# Substitutions in a nanobody against an actinomycete cupin domain

The surface this nanobody covers combines largely hydrophobic strands, a helical stretch and a polar-tipped loop. It belongs to a quercetin 2,3-dioxygenase C-terminal cupin domain-containing protein from Actinomycetes.

Target: MPDEAGITPGYEQLEIDHELLAGGLVPVASGMPDYADHSAIRIKNKYAAMHVARLQPGQAPITLPDAPFLHVFVARGEASMEGVGILAEGDAVRLSGGGGQQMTTGAGAEIIVWEMHATIAG

Starting nanobody: EVQLVESGGGLVQPGGSLRLSCAASDYTFIRLITGWYRQAPGKGREFVAAITHFGGTDYADSVKGRFTISRDNSKNTVYLQMNSLRAEDTAVYYCAALILSGGVREYWGQGTQVTVSS

The predicted pose of the binder on its target:
Amino acid sequence: MPDEAGITPGYEQLEIDHELLAGGLVPVASGMPDYADHSAIRIKNKYAAMHVARLQPGQAPITLPDAPFLHVFVARGEASMEGVGILAEGDAVRLSGGGGQQMTTGAGAEIIVWEMHATIAG
Amino acid sequence: EVQLVESGGGLVQPGGSLRLSCAASDYTFIRLITGWYRQAPGKGREFVAAITHFGGTDYADSVKGRFTISRDNSKNTVYLQMNSLRAEDTAVYYCAALILSGGVREYWGQGTQVTVSS
């Protein structure tokens, strides 16, 4: 019972907001064992994790997770992805065959990255 | 401030159907994950179903094949279609979402009652 256990949404939100200021990928939801000790929200899918990054102008590139399937969405701003080019706000890219691509921004961006180690039914 | 509003609950006979809706009060943000959870009297809150912003879904084993989660981006609404309802599905159903706005935050609705009874 999360709300009776004294855990408030604000605690996890505050830690996530702080980590986003660092400009790297922050796992925010997962069912994967690899993220079990992280403060990310647990979901039932044991093969997926969702990350958010708030890319700052001038920061070093970030590297996408190493996974067979990636879904990258630009929620705000504009970003450049190695091997793909410029992604504007609202653009999405599905990648298969592994990760590791670098992403940069000129003026700032907010991106959502799903890593998936199995096919999502849907 | 974001508010999630559930609707569509009610009283239904066993074998019947209901469709729950979860609408957000503000269309300017992105629901990264939206899920349904339920709590029966005297029991803990349990996961029912979830959907991602790109359409990936997940279900609790107890509802798989009977419930379908879906979304309509034009209405900023997530639905839970509940078919072949059983007495054990009686619960308060909560919508919850992980929402990207000024940061990443978790929001919960107030709940809607579903009662399956003859």
């Amino acid at each position: 019972m999360p709300d009776e256990a004294g855990i408030t949404p604000g605690y996890e939100q505050l830690e996530i907001d702080h980590e986003l200021l660092a400009g790297g990928l922050v796992p925010v939801a997962s069912g994967m064992p690899d993220y079990a000790d992280h403060s990310a929200i647990r979901i039932k899918n044991k093969y997926a994790a969702m990350h958010v990054a708030r890319l700052q102008p001038g920061q070093a590139p970030i590297t996408l997770p190493d996974a067979p399937f990636l879904h990258v969405f630009v929620a705000r701003g504009e970003a450049s992805m190695e091997g793909v080019g410029i992604l504007a706000e609202g653009d999405a890219v599905r990648l298969s065959g592994g990760g590791g691509q670098q992403m940069t921004t000129g003026a700032g961006a907010e991106i959502i990255v799903w890593e998936m180690h199995a096919t999502i039914a849907g | 401030e974001v508010q999630l509003v559930e609707s569509g609950g009610g009283l239904v006979q066993p074998g019947g159907s209901l469709r729950l809706s979860c609408a957000a009060s503000d269309y300017t943000f992105i629901r990264l994950i939206t899920g349904w959870y339920r709590q029966a009297p005297g029991k803990g809150r349990e996961f029912v179903a979830a959907i991602t912003h790109f359409g990936g879904t997940d279900y609790a084993d107890s509802v798989k094949g009977r419930f379908t989660i879906s979304r309509d981006n034009s209405k900023n609404t997530v639905y839970l279609q509940m078919n072949s309802l059983r007495a054990e599905d009686t619960a308060v159903y909560y919508c919850a979402a992980l929402i990207l706005s000024g940061g990443v935050r978790e929001y919960w609705g107030q709940g809607t009652q579903v009662t399956v009874s003859s």

All structures, gains, losses and neutral effects here are computed, not measured. Numbering is sequential along each chain, not by an antibody scheme. Substitutions are always in the binder, and each mutant is compared with the reference, the best design so far.

## Leucine 32 to phenylalanine, leucine 100 to proline

Is predicted binding better after leucine 32 to phenylalanine and leucine 100 to proline?

Result: No, it's worse. Neither the starting design nor this CDR1 and CDR3 mutant docks reliably, so contacts cannot explain why.

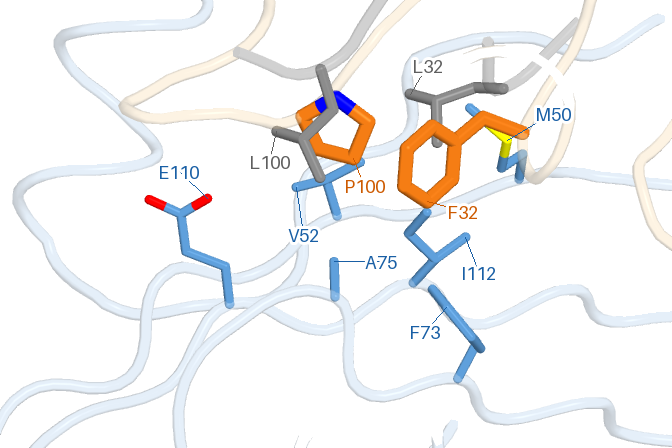
Leucine 32 to phenylalanine and leucine 100 to proline near target Val52 and Ile112, with old side chains gray, new ones orange and target residues blue. Throughout, dashed lines are the polar contacts of just the one model drawn; the text follows the consensus of the predictions, so the two can differ.

## Valine 104 to glutamine

Could you tell me whether valine 104 to glutamine gains or loses modelled affinity?

Result: It loses predicted affinity. This CDR3 side chain turns polar, and the binder's placement stays uncertain.

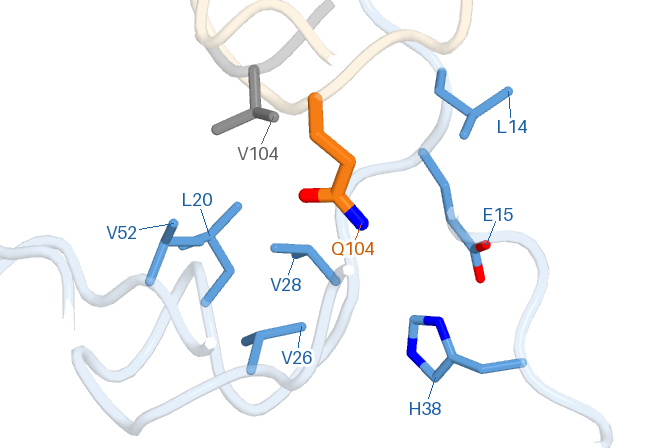
Valine 104 to glutamine, with target Leu20, Val28 and Val52.

## Aspartate 58 to glutamine, glycine 103 to methionine

Would aspartate 58 to glutamine with glycine 103 to methionine raise or lower predicted binding?

Result: Lower it, most likely. CDR2 loses a charge and CDR3 gains bulk, but no dependable pose emerges to interpret.

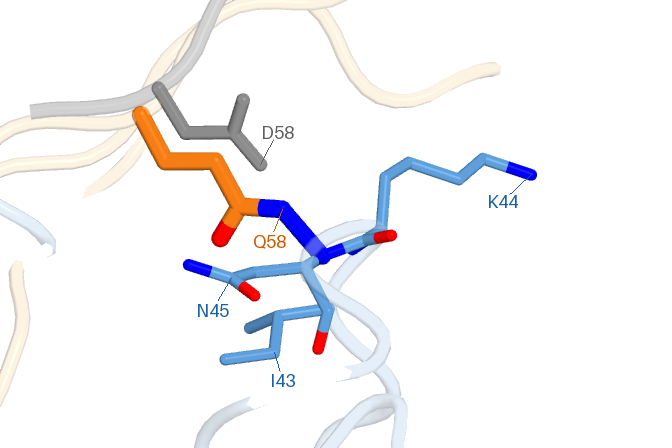
Aspartate 58 to glutamine, with target Ile43, Lys44 and Asn45.

## Leucine 98 to glycine

Does the leucine 98 to glycine mutant retain less computed affinity?

Result: Yes, it is predicted to retain less. CDR3 gives up a hydrophobic side chain, and docking remains unresolved.

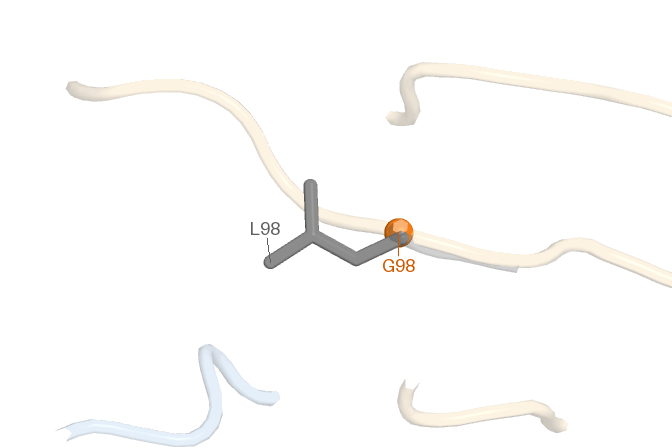
Leucine 98 to glycine, with the old binder laid onto the new pose.

## Glycine 56 to isoleucine, glycine 103 to leucine

Plainly, does glycine 56 to isoleucine with glycine 103 to leucine help or harm?

Result: It helps predicted binding greatly, and becomes the reference. A credible pose appears, with Ile56 in CDR2 against target Trp114 and Leu103 in CDR3 against Asp17, Leu20 and Leu21 of the target helix. Both add nonpolar surface that glycine lacks, though neither can be credited alone.

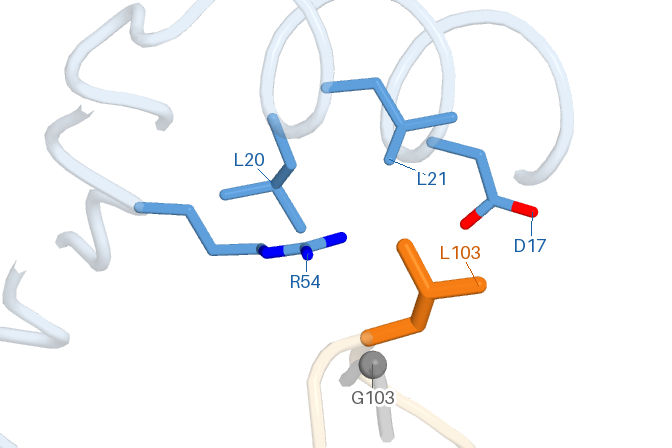
Glycine 103 to leucine, with target Asp17, Leu20, Leu21 and Arg54.

## Valine 104 to glycine, glutamate 106 to isoleucine

With valine 104 to glycine and glutamate 106 to isoleucine, should we expect improvement?

Result: No, expect a steep decline. In the reference, Val104 touches target Val28 and Val52 and hydrogen-bonds through its backbone to target Gln13, while Glu106 rests on target Ile41. The mutant has no reliable pose, perhaps because glycine leaves a gap and loosens CDR3.

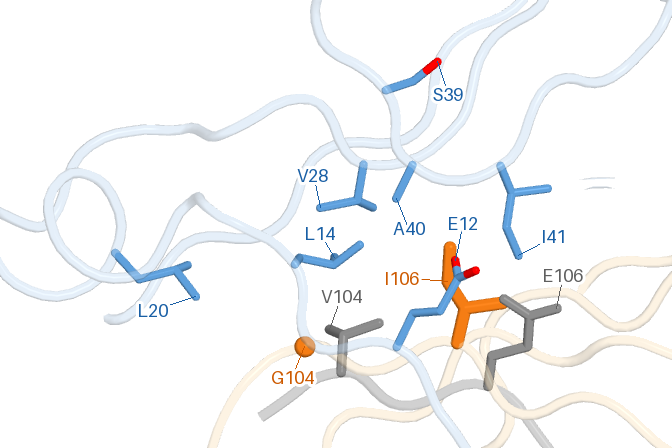
Valine 104 to glycine and glutamate 106 to isoleucine, with target Val28 and Ile41.

## Valine 104 to isoleucine

Is modelled binding better after valine 104 to isoleucine?

Result: No, it's worse. Ile104 keeps its bond to target Gln13 and its contact with target Val52, but trades target Val28 for Ile16 and Leu20. Binder Leu100 loses target Ile112, and binder Leu103 loses target Leu21, suggesting that one extra carbon displaces its neighbors.

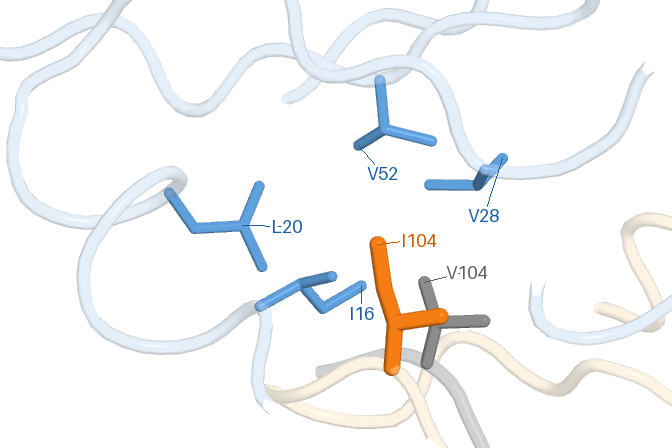
Valine 104 to isoleucine, with target Ile16, Leu20, Val28 and Val52.

## Threonine 52 to alanine

Could you say whether threonine 52 to alanine gains or loses computed affinity?

Result: Neither, by prediction, so the reference stays. This CDR2 residue keeps target Trp114 but drops target Met50, a contact that seems dispensable.

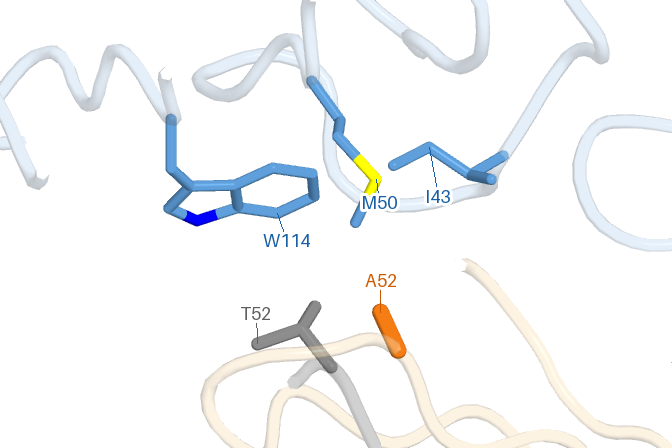
Threonine 52 to alanine, with target Met50 and Trp114.

## Leucine 100 to tryptophan

Would leucine 100 to tryptophan raise or lower predicted binding?

Result: Raise it, most likely, and it is carried forward. Leucine touches target Val52 and Ile112, whereas tryptophan spans target Leu20, Val52, Arg54 and Glu110 and hydrogen-bonds to Glu110. The broad ring seems to suit this partly polar patch, even though binder Leu103 loses target Leu21.

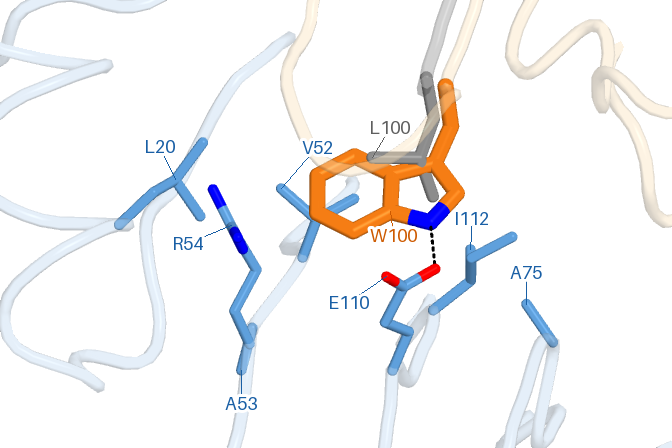
Leucine 100 to tryptophan, with target Leu20, Val52, Arg54 and Glu110.

## Valine 104 to isoleucine, revisited

On this reference, does valine 104 to isoleucine retain less modelled affinity?

Result: Yes, far less in the prediction. Ile104 adds target Ile16, Leu20 and Val52 to the existing Val28 contact, but the pose shifts. Binder Tyr59 loses its backbone hydrogen bond to target Lys44, and binder Trp100 leaves target Arg54. Local packing apparently comes at the expense of overall fit.

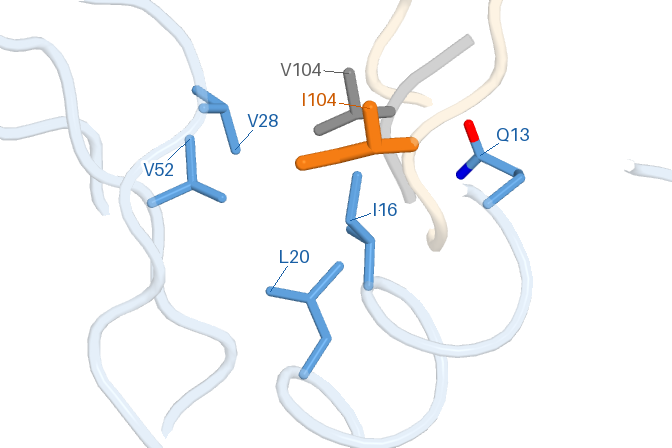
Valine 104 to isoleucine, with target Gln13, Ile16, Leu20, Val28 and Val52.

## Phenylalanine 54 to methionine, leucine 103 to glutamine

Plainly, does phenylalanine 54 to methionine with leucine 103 to glutamine help or harm?

Result: It harms predicted binding. Phe54 in CDR2 nestles among target Met50, His71, Phe73, Ile112 and Trp114, whereas methionine keeps only His71 and Trp114 and adds Met116. Leu103 lies against target Asp17, but glutamine merely grazes the area. Binder His53 trades target Phe73 for Ile112 and Trp114, and binder Leu32 loses target Val52. Reduced hydrophobic packing at either site could be responsible.

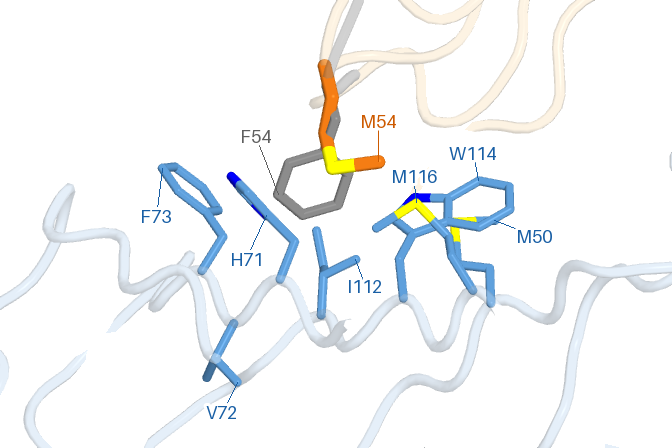
Phenylalanine 54 to methionine, with target Met50, His71, Phe73 and Trp114.

## Leucine 98 to tyrosine, glutamate 106 to valine

With leucine 98 to tyrosine and glutamate 106 to valine, should we expect improvement?

Result: No, expect a large decline. Tyr98 keeps target Ile41 but loses target Val28. Position 106, without a steady contact in this reference, now pairs backbones with target Glu12. The pose shifts and binder Val104 swaps its bond to target Gln13 for one to Leu14, while binder Arg105 loses its salt bridge to target Asp17. CDR3 seems to slip out of register.

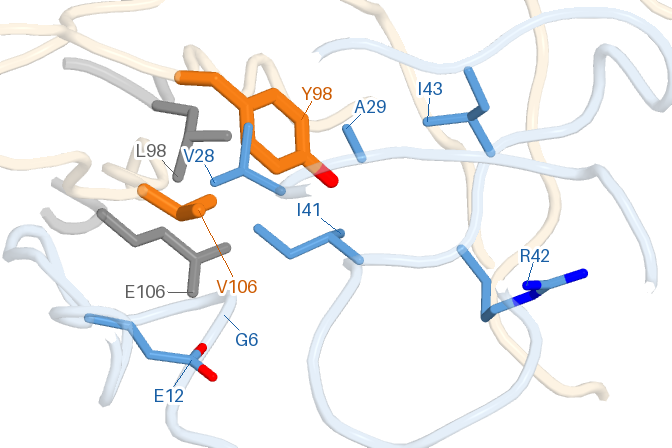
Leucine 98 to tyrosine and glutamate 106 to valine, with target Glu12, Val28 and Ile41.

## Leucine 32 to phenylalanine, phenylalanine 54 to asparagine

Is predicted binding better after leucine 32 to phenylalanine and phenylalanine 54 to asparagine?

Result: No, it's much worse, with no trustworthy pose. Leu32 sits on target Met50, Val52 and Ile112, where a ring may be too bulky. Small, polar asparagine probably cannot fill the hydrophobic site of binder Phe54.

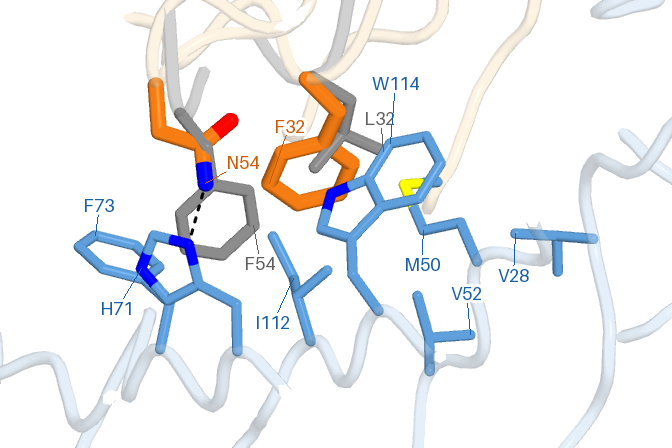
Leucine 32 to phenylalanine and phenylalanine 54 to asparagine, with target Met50, Val52, Phe73 and Ile112.

## Alanine 96 to isoleucine, tryptophan 100 to isoleucine

Could you tell me whether alanine 96 to isoleucine with tryptophan 100 to isoleucine gains or loses modelled affinity?

Result: It loses much predicted affinity, and docking becomes uncertain. Ile100 lacks the ring's reach and cannot donate a side-chain hydrogen bond to target Glu110. Ala96 has no stable target contact, but bulk at the base of CDR3 could distort the loop.

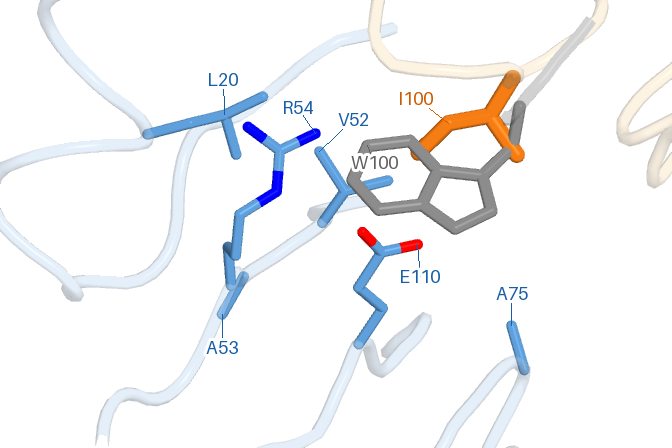
Tryptophan 100 to isoleucine, with target Leu20, Val52, Arg54 and Glu110.

## Isoleucine 30 to arginine, histidine 53 to tyrosine

Would isoleucine 30 to arginine with histidine 53 to tyrosine raise or lower predicted binding?

Result: Lower it sharply, most likely, leaving no clear pose. Ile30 in CDR1 covers target Phe73, Ala75 and Ile112, and His53 in CDR2 also meets target Phe73. A charge may be unwelcome on this nonpolar patch, or the larger ring may crowd it.

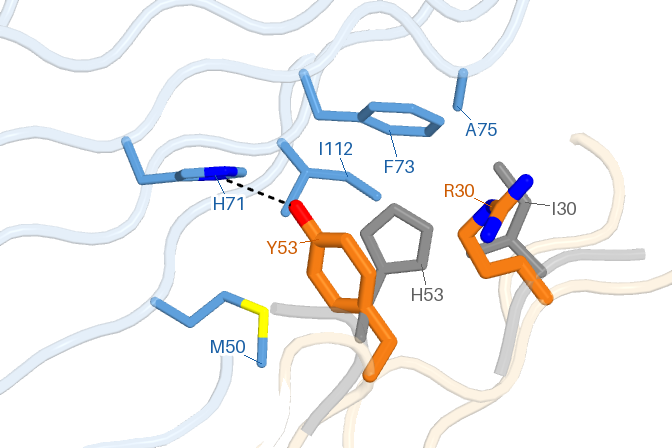
Isoleucine 30 to arginine and histidine 53 to tyrosine, with target Phe73, Ala75 and Ile112.

## Leucine 32 to lysine, isoleucine 56 to threonine

Does leucine 32 to lysine with isoleucine 56 to threonine retain less computed affinity?

Result: Yes, far less is predicted, and the pose is unresolved. Lysine would bring a charge to target Met50, Val52 and Ile112, and threonine offers target Trp114 less nonpolar surface. Either could explain the loss.

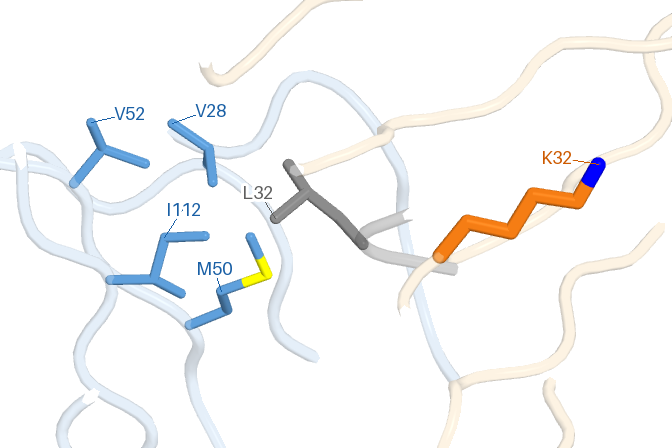
Leucine 32 to lysine, with target Val28, Met50, Val52 and Ile112.

## Serine 101 to glycine, glycine 102 to histidine

Plainly, does serine 101 to glycine with glycine 102 to histidine help or harm?

Result: It helps predicted binding, and is kept. Ser101 has no lasting contact, but Gly101 hydrogen-bonds through its backbone to target Arg54, as position 102 does both before and after. Binder Trp100 gains target Ala53 and Ile111 but loses its hydrogen bond to target Glu110. Binder His53 gains target Ile112, while binder Ile30 leaves target Ala75. Moving the flexible glycine may let the CDR3 tip settle better.

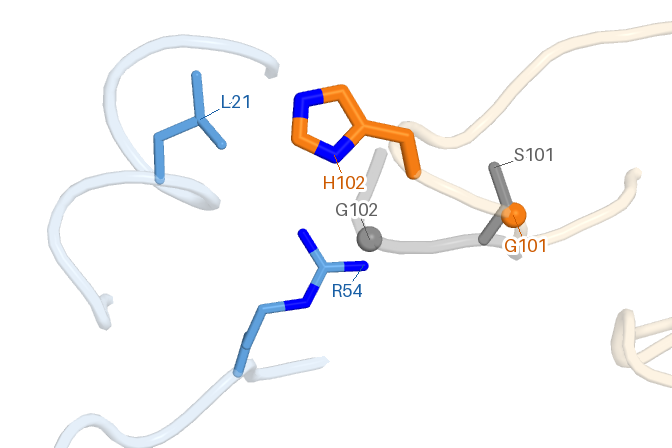
Serine 101 to glycine and glycine 102 to histidine near target Leu21 and Arg54, with the old binder laid onto the new pose.

## The final design and what the target wants

Best design overall: EVQLVESGGGLVQPGGSLRLSCAASDYTFIRLITGWYRQAPGKGREFVAAITHFGITDYADSVKGRFTISRDNSKNTVYLQMNSLRAEDTAVYYCAALIWGHLVREYWGQGTQVTVSS

It carries Ile56, Trp100, Gly101, His102 and Leu103. Predicted binding is far better than at the start, though the modelled interface is only moderately confident.

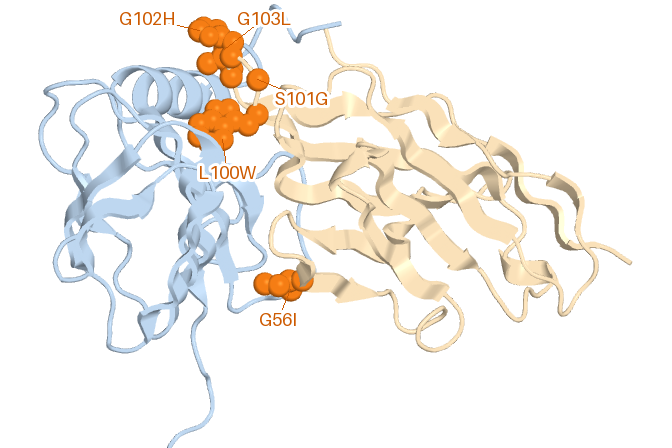
The final complex, with the target pale blue, the binder pale orange and side chains that differ from the start as orange spheres.

The predictions favor hydrophobic coverage of the target strands around Met50, Val52, Phe73, Ile112 and Trp114. On the binder, that means leucine at 32, an aromatic ring at 54, a nonpolar branch at 56 and tryptophan at 100. Binder Leu98 and Val104 cover target Val28, and binder Leu103 meets the helix.

Polar contacts line the edges. The binder backbone bonds to target Arg54 at 101 and 102 and to target Gln13 at 104. Binder Arg105 pairs with target Asp17, and binder Asp61 with target Lys44.

The predictions most directly disfavor changing binder Val104, even to isoleucine, whereas binder Thr52 tolerates alanine. With less certainty, since the substitutions come in pairs, they argue against charges at binder positions 30 and 32, polar replacements at 54, 56 and 103, and extra bulk at 32, 53, 96 and 98.